# Fitting a minibinder to mycoredoxin

How does a small helical protein hold on to a surface that mixes aromatic rings, charged side chains and glycine-rich loops? Every polar group it covers gives up water and needs something in return. That was the problem posed by this site on our target, mycoredoxin.

The target sequence: MDYTPAAGTITMFSTSWCGYCRRLKSQLDAQGIGYQEINIEEVEGTAELVASLNGGNQTVPTVIFPDGSTATNPSVSEVKARVAA

The starting binder, a 72-residue minibinder: SNDDAFEEALYELDDLAAKNSLAPHQLALKKLRKYKKVFAGLSEDYEERLEKMEKWLKRNIKALKKKIAAAQ

Backbone model:
């Protein structure tokens, strides 16, 4: 499954309990930055994918940018800068 | 407020769970169980989120223990 997002948007891996995830979503909404959210509790294979990106830990939020690069628990400022690149 | 206190508790738990090691995960689970008592009866949202995180932490702890055992 290819999770690379459309230009100008991001893919965010999350869980329903994640505090940082809720905070980042709120900040992205305020900035008008589009995202598709993938809940790793619900979508098979995604917990393993996130673990592979984070040294074996299923750390959320984990973000994929349109260029295919990733970030673990980025600030909204980092997302804004990288989604525009 | 209760929402602010709860989110601060979740940030603490998120920080511990982000570490790729057994001891921080075990500490997160211990703290989470105390938070279940602190926030009991205040919100179905709080209770649901803590229950889901507890299941996730238990799965991760089991997986980490298995990795440690395999490396012995």
């Amino acid at each position: 499954m290819d999770y690379t997002p459309a230009a100008g948007t991001i893919t965010m891996f999350s869980t329903s309990w994640c505090g940082y995830c809720r905070r980042l979503k709120s900040q992205l909404d305020a900035q008008g930055i589009g995202y598709q959210e993938i809940n790793i509790e619900e979508v098979e294979g995604t917990a393993e994918l996130v673990a592979s990106l984070n040294g074996g830990n299923q750390t959320v939020p984990t973000v994929i940018f349109p260029d295919g690069s990733t970030a673990t628990n980025p600030s909204v400022s980092e997302v804004k800068a990288r989604v525009a690149a | 407020s209760n929402d602010d206190a709860f989110e601060e508790a979740l940030y603490e738990l998120d920080d511990l769970a982000a570490k790729n090691s057994l001891a921080p995960h075990q500490l997160a689970l211990k703290k989470l169980r105390k938070y279940k008592k602190v926030f009991a009866g205040l919100s179905e949202d709080y209770e649901e989120r803590l229950e889901k995180m507890e299941k996730w932490l238990k799965r991760n702890i089991k997986a980490l223990k298995k990795k440690i055992a395999a490396a012995q």

All structures and effects on binding here were computed, so they are presumably reasonable guesses and none was measured. Each mutant was made from the best design so far, which we will call the parent, and was compared with it.

## The first helix and the target's Trp17 to Tyr20 stretch

We began with Asp15 to Glu, in the binder's first helix, where the aspartate lay against target Tyr20 and hydrogen-bonded to it. With this substitution, predicted binding went down relative to the parent. The mutant could not be placed on the target with confidence, so there were no new contacts to read. The charge was unchanged, which suggested that the extra length was the difficulty.

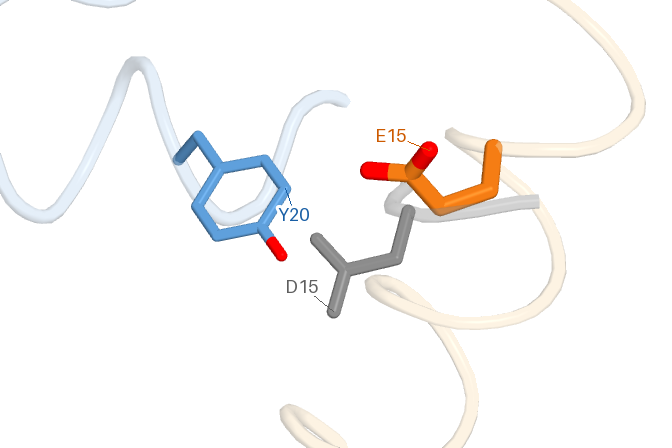
Binder Asp15 to Glu beside target Tyr20, with the old side chain in gray, the new one in orange and the target in blue. Only one of the repeated predictions is pictured each time, with dashes for its possible hydrogen bonds; the text follows the consensus of the predictions, so the two can differ.

The next mutant combined Leu10 to Ser with Asp14 to Glu. Binder Leu10 had rested on target Gly19, while Asp14 had touched Tyr20 and hydrogen-bonded to the backbone of Gly19 and Tyr20. When we introduced the pair, what we saw was far tighter predicted binding, and this mutant became the parent.

Ser10 only grazed target Trp17 and Gly19. Glu14 kept the aspartate's contacts and also reached target Cys18. Elsewhere, binder Lys52 settled against Trp17, and binder Asn20 and Trp56 gained bonds to the target backbone, while Ala18 lost its bond to target Asn57. Gly19 and Tyr20 sat at the start of a target helix, where free backbone NH groups generally welcome a carboxylate. The longer acid may have fitted there more comfortably, but neither substitution was tried alone, so neither could take the credit.

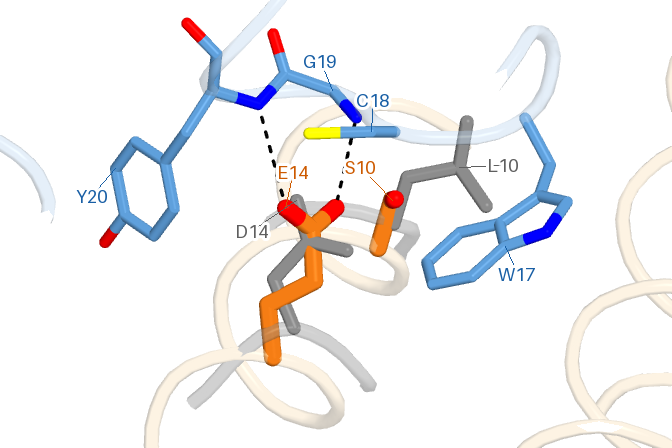
Binder Leu10 to Ser and Asp14 to Glu, with target Trp17, Cys18, Gly19 and Tyr20.

Then came Asp15 to Asn together with Arg49 to Met. Asp15 was still bonded to target Tyr20. Arg49, in the binder's third helix, lay against target Trp17 and Arg22 and hydrogen-bonded to the Trp17 backbone. Introduced into the binder, these substitutions gave a predicted affinity that was severely compromised.

Asn15 retained its contacts with Tyr20. Met49 still touched Trp17, but it had neither the backbone bond nor the contact with Arg22, and binder Lys52 moved from Trp17 to target Glu41. The missing charge at 15 or the missing polar tip at 49 could each have contributed.

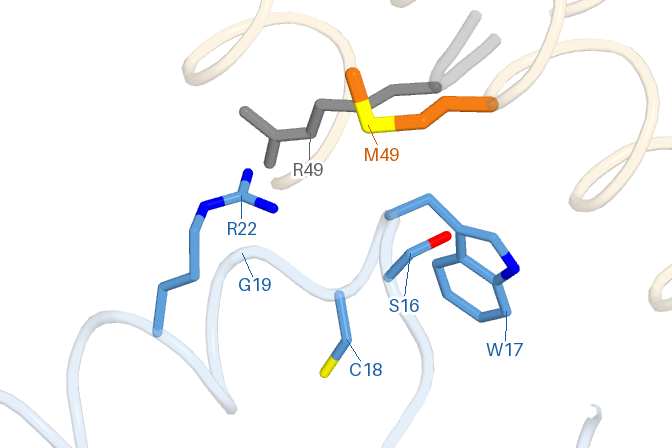
Binder Arg49 to Met, with target Ser16, Trp17, Cys18, Gly19 and Arg22.

## The third helix outside the contact surface

Lys58 to Glu reversed the charge of a binder residue that had no lasting contact with the target. Computed binding went up against the parent, and the substitution was carried forward.

Glu58 stayed clear of the target too. Elsewhere in the binder, Ser10 gained a bond to the target's Gly19 backbone, Glu14 met Trp17, and Ala18 recovered its bond to Asn57, while Asn20, Trp56 and Lys67 gave up bonds to the target backbone. The effect was presumably indirect, perhaps through the balance of charge along this lysine-rich helix.

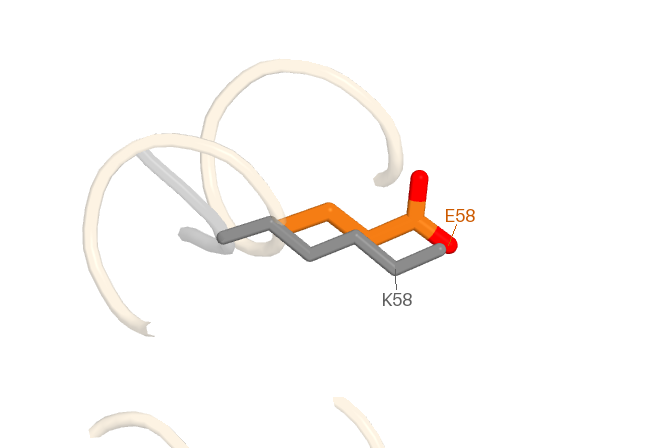
Binder Lys58 to Glu, with no target residue near enough to be drawn.

## The acids facing target Tyr20

Asp15 to Ala removed the binder carboxylate that bonded to target Tyr20. When we introduced it, we saw much looser modelled binding. The alanine hardly reached the tyrosine, and the bonds from binder Ser10 to target Gly19 and from binder Ala17 to target Asn57 disappeared as well. Taken with the glutamate result, this suggested that the position needed a polar group held at the length of an aspartate.

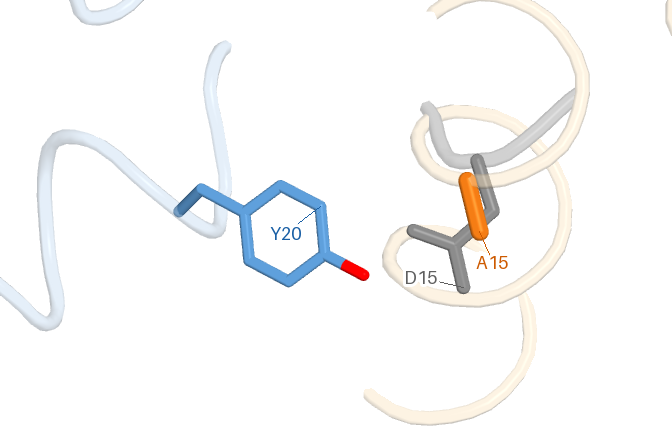
Binder Asp15 to Ala beside target Tyr20.

Next door, Glu14 to Arg replaced the binder residue that nestled among target Trp17, Cys18 and Tyr20 and bonded to the Gly19 and Tyr20 backbone. This substitution left the expected affinity badly compromised. Arg14 still touched both aromatic residues and found the backbone of target Val60, but the bonds to Gly19 and Tyr20 were gone. Arginine donates hydrogen bonds and carries a positive charge, so it was probably a poor partner for the NH groups at the start of a helix.

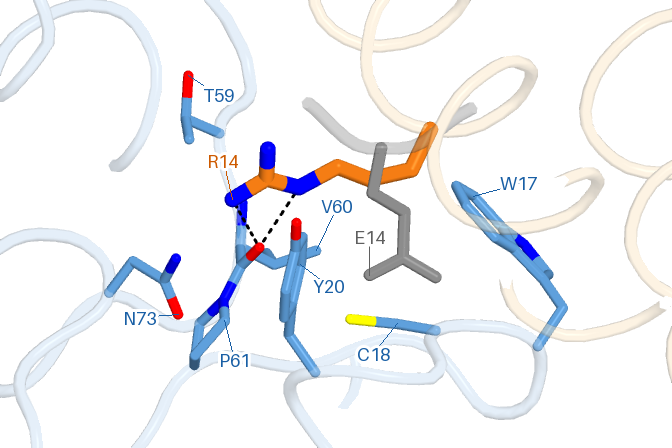
Binder Glu14 to Arg, with target residues including Trp17, Cys18, Tyr20 and Val60.

## The third helix along the target's loops

Asn60 to Gln lengthened a binder amide that, in this parent, only brushed target Asn57 and Gln58. Predicted binding went up, and the mutant became the new parent. Gln60 made just a glancing contact with Gln58, and binder Lys52 lost a hydrogen bond to target Ser16. The contacts did not explain the gain.

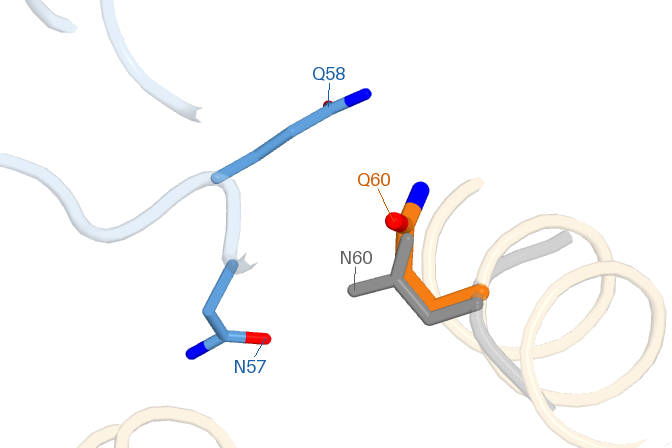
Binder Asn60 to Gln, with target Asn57 and Gln58.

Arg59 to Ala took away the binder's salt bridge to target Glu41. When we introduced it, what we saw was steady predicted binding, and the parent was retained. Ala59 made no persistent contact with the target. Salt bridges near water often contribute little, because both charges are already well solvated when apart, and that may have applied here.

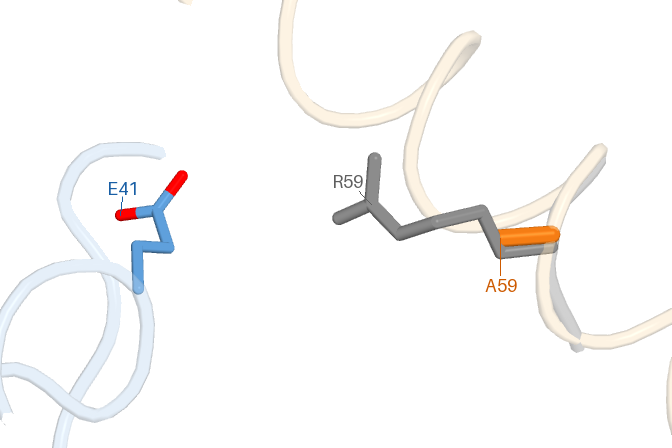
Binder Arg59 to Ala beside target Glu41.

Gln60 to Leu put a hydrocarbon where the binder's amide had skimmed target Gln58. Introduced into the binder, it gave a computed affinity that was reduced. Leu60 made fuller contact with Gln58, binder Lys52 regained its bond to target Ser16, and the Arg59 salt bridge was lost. That bridge had just appeared dispensable, so a likelier cause was a greasy side chain sitting against a polar loop.

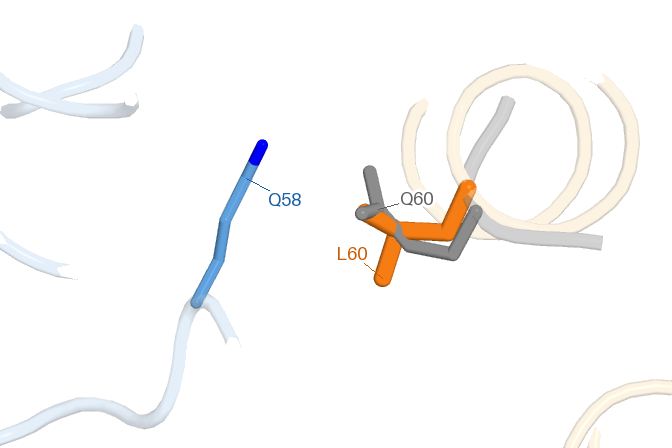
Binder Gln60 to Leu beside target Gln58.

Near the binder's C-terminus, Lys67 to Thr shortened a side chain that scarcely met target Gly56. Modelled binding was flat against the parent, which stayed in place. Thr67 had no regular partner on the target, and there had probably been little to lose at this edge.

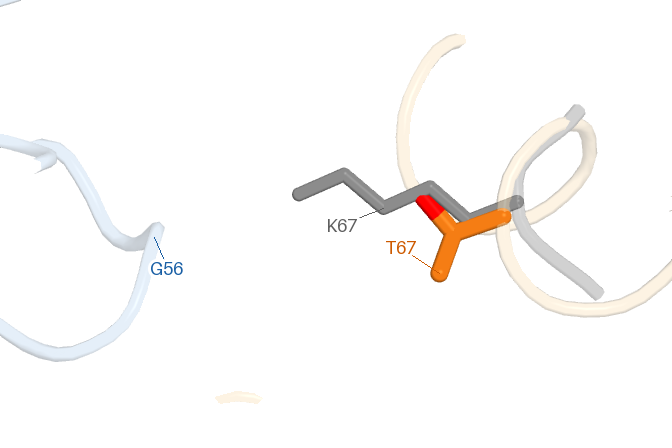
Binder Lys67 to Thr near target Gly56.

## Around target Trp17, Arg22 and Gln58

Arg49 to Trp brought a bulky ring to the binder position that bonded to the target's Trp17 backbone and leaned on Trp17 and Arg22. With it, we saw far looser predicted binding. No reliable arrangement of the complex emerged, so we could only suppose that a rigid indole did not fit where a flexible chain had.

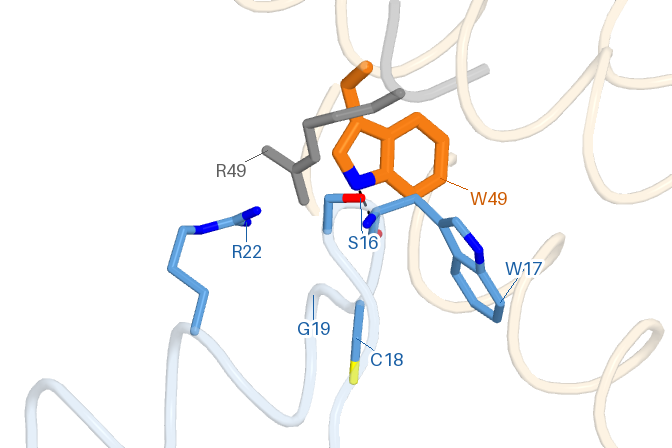
Binder Arg49 to Trp, with target Ser16, Trp17, Cys18, Gly19 and Arg22.

Gln60 to His returned to the binder's light contact with target Gln58. This substitution gave an expected affinity that was weakened. His60 pressed against Gln58, and binder Lys52 gained contacts with target Ser16 and Trp17, but binder Trp56 lost its bond to Gln58 and Ser10 its bond to Gly19. Histidine is polar, so greasiness alone could not account for this position. Both leucine and histidine sat more firmly on Gln58, and perhaps that crowding disturbed neighboring contacts.

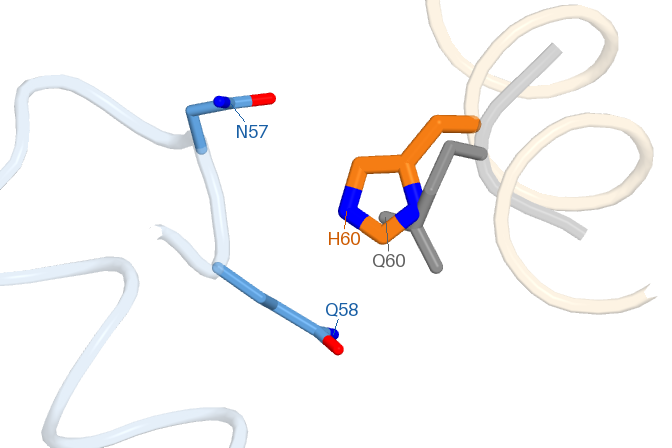
Binder Gln60 to His, with target Asn57 and Gln58.

Arg49 to Lys kept the binder's positive charge beside target Arg22 but removed the guanidinium group from the residue bonded to Trp17. Predicted binding was about level with the parent, so arginine stayed.

Lys49 lay along target Ser16, Trp17 and Arg22 without the backbone bond. Target Arg22 traded its salt bridge with binder Asp45 for one with binder Glu7, and Ser10 lost its bond to Gly19. The bond to Trp17 therefore seemed optional, and a long, flexible, positive side chain may have been what mattered, despite the like charge nearby.

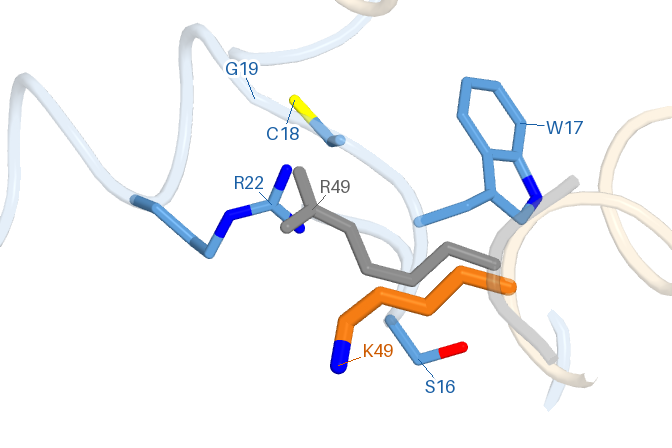
Binder Arg49 to Lys, with target Ser16, Trp17, Cys18, Gly19 and Arg22.

## Both helices around the target's Trp17 to Arg22 stretch

Glu14 to Tyr was paired with Arg49 to Asn, changing the binder residues that held the target backbone at Gly19 and Tyr20 and at Trp17, respectively. When we introduced both, we saw much looser computed binding. The modelled complex was too uncertain to yield contacts. Losing the acid at 14 and losing the long cation at 49 were both plausible causes, and this mutant could not separate them.

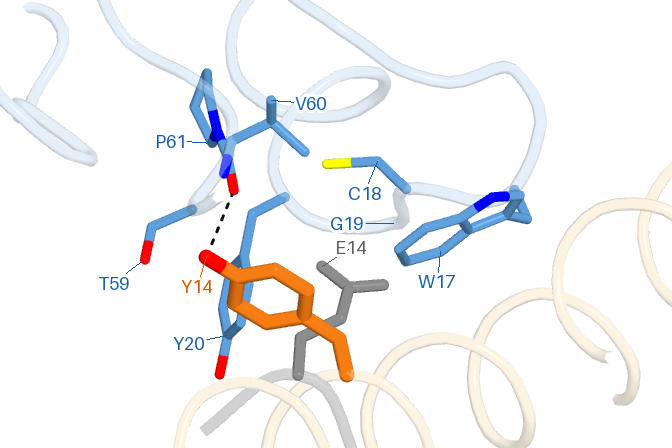
Binder Glu14 to Tyr, with target residues including Trp17, Cys18, Gly19 and Tyr20.

Asp45 to Ser, in the binder's third helix, removed the acid that formed a salt bridge with target Arg22. It gave a predicted affinity that was essentially conserved, and the parent was kept. Ser45 only just reached Arg22. Like the bridge to Glu41, this charge pair appeared to add little.

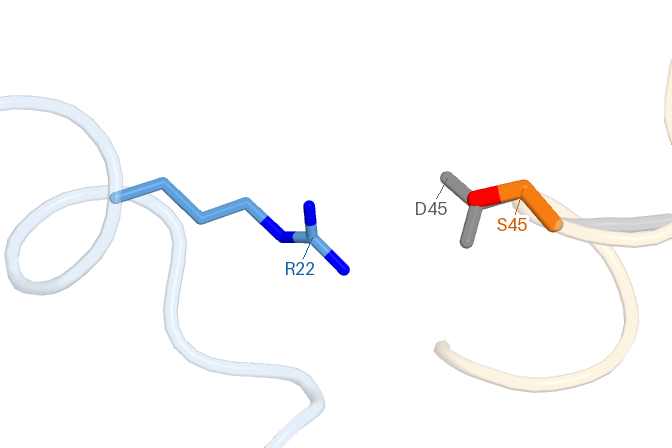
Binder Asp45 to Ser beside target Arg22.

Glu14 to Gln came with Met53 to Tyr. Binder Glu14 had bonded to the target's Gly19 and Tyr20 backbone, and Met53 had rested on target Trp17. With these substitutions, predicted binding went sharply down against the parent.

Gln14 kept the glutamate's contacts and added a bond to the target's Val60 backbone, and Tyr53 still lay on Trp17. However, binder His25 lost its bond to target Asn57, Arg49 switched its backbone partner from Trp17 to Ser16, and the Arg59 bridge opened. A neutral amide may have made weaker bonds than the carboxylate, or the larger ring may have shifted the third helix. Either way, keeping the local contacts was not enough.

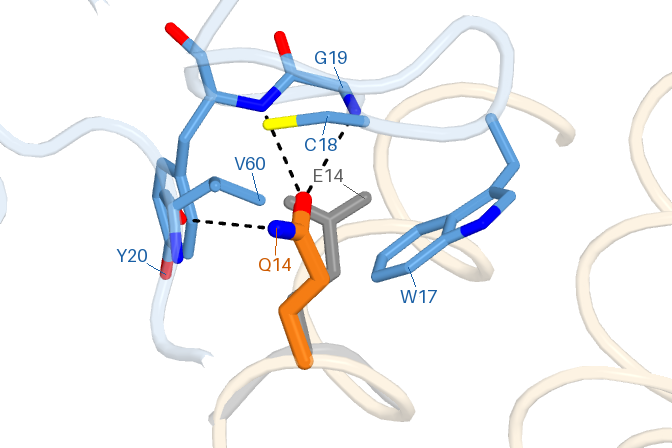
Binder Glu14 to Gln, with target Trp17, Cys18, Gly19, Tyr20 and Val60.

## The whole interface

The best design carried Leu10 to Ser, Asp14 to Glu, Lys58 to Glu and Asn60 to Gln, and it was predicted to bind far better than the starting binder.

Its sequence: SNDDAFEEASYELEDLAAKNSLAPHQLALKKLRKYKKVFAGLSEDYEERLEKMEKWLERQIKALKKKIAAAQ

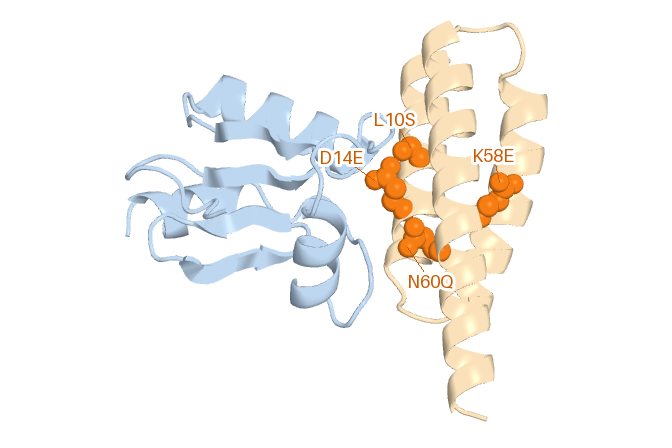
The final complex, with the target in pale blue, the binder in pale orange and the side chains that differ from the start as orange spheres.

So what did this target want? The predictions favored an acid at binder position 14, facing the backbone of target Gly19 and Tyr20, and did best with glutamate there accompanied by serine at 10. They favored aspartate at 15 against Tyr20, and a long, flexible cation, arginine or lysine, at 49 beside target Trp17. Glutamine was preferred at 60 and glutamate at 58, for reasons the contacts left unclear.

Around these positions, binder Met53 and Trp56 covered Trp17, Tyr11 lay along the target helix, and Ala17, Ala18, Asn20 and His25 met the loop bearing target Asn57, although none of these was varied alone. Binder positions 45, 59 and 67 each tolerated a smaller, neutral residue.

The predictions argued against lengthening or trimming Asp15, against arginine at 14, against tryptophan at 49, and against leucine or histidine at 60. Neutral residues at 14, and methionine or asparagine at 49, also belonged to poorly performing designs, though only in company with another substitution. Overall, the predictions favored well-placed acids at the start of the target helix over salt bridges at the rim.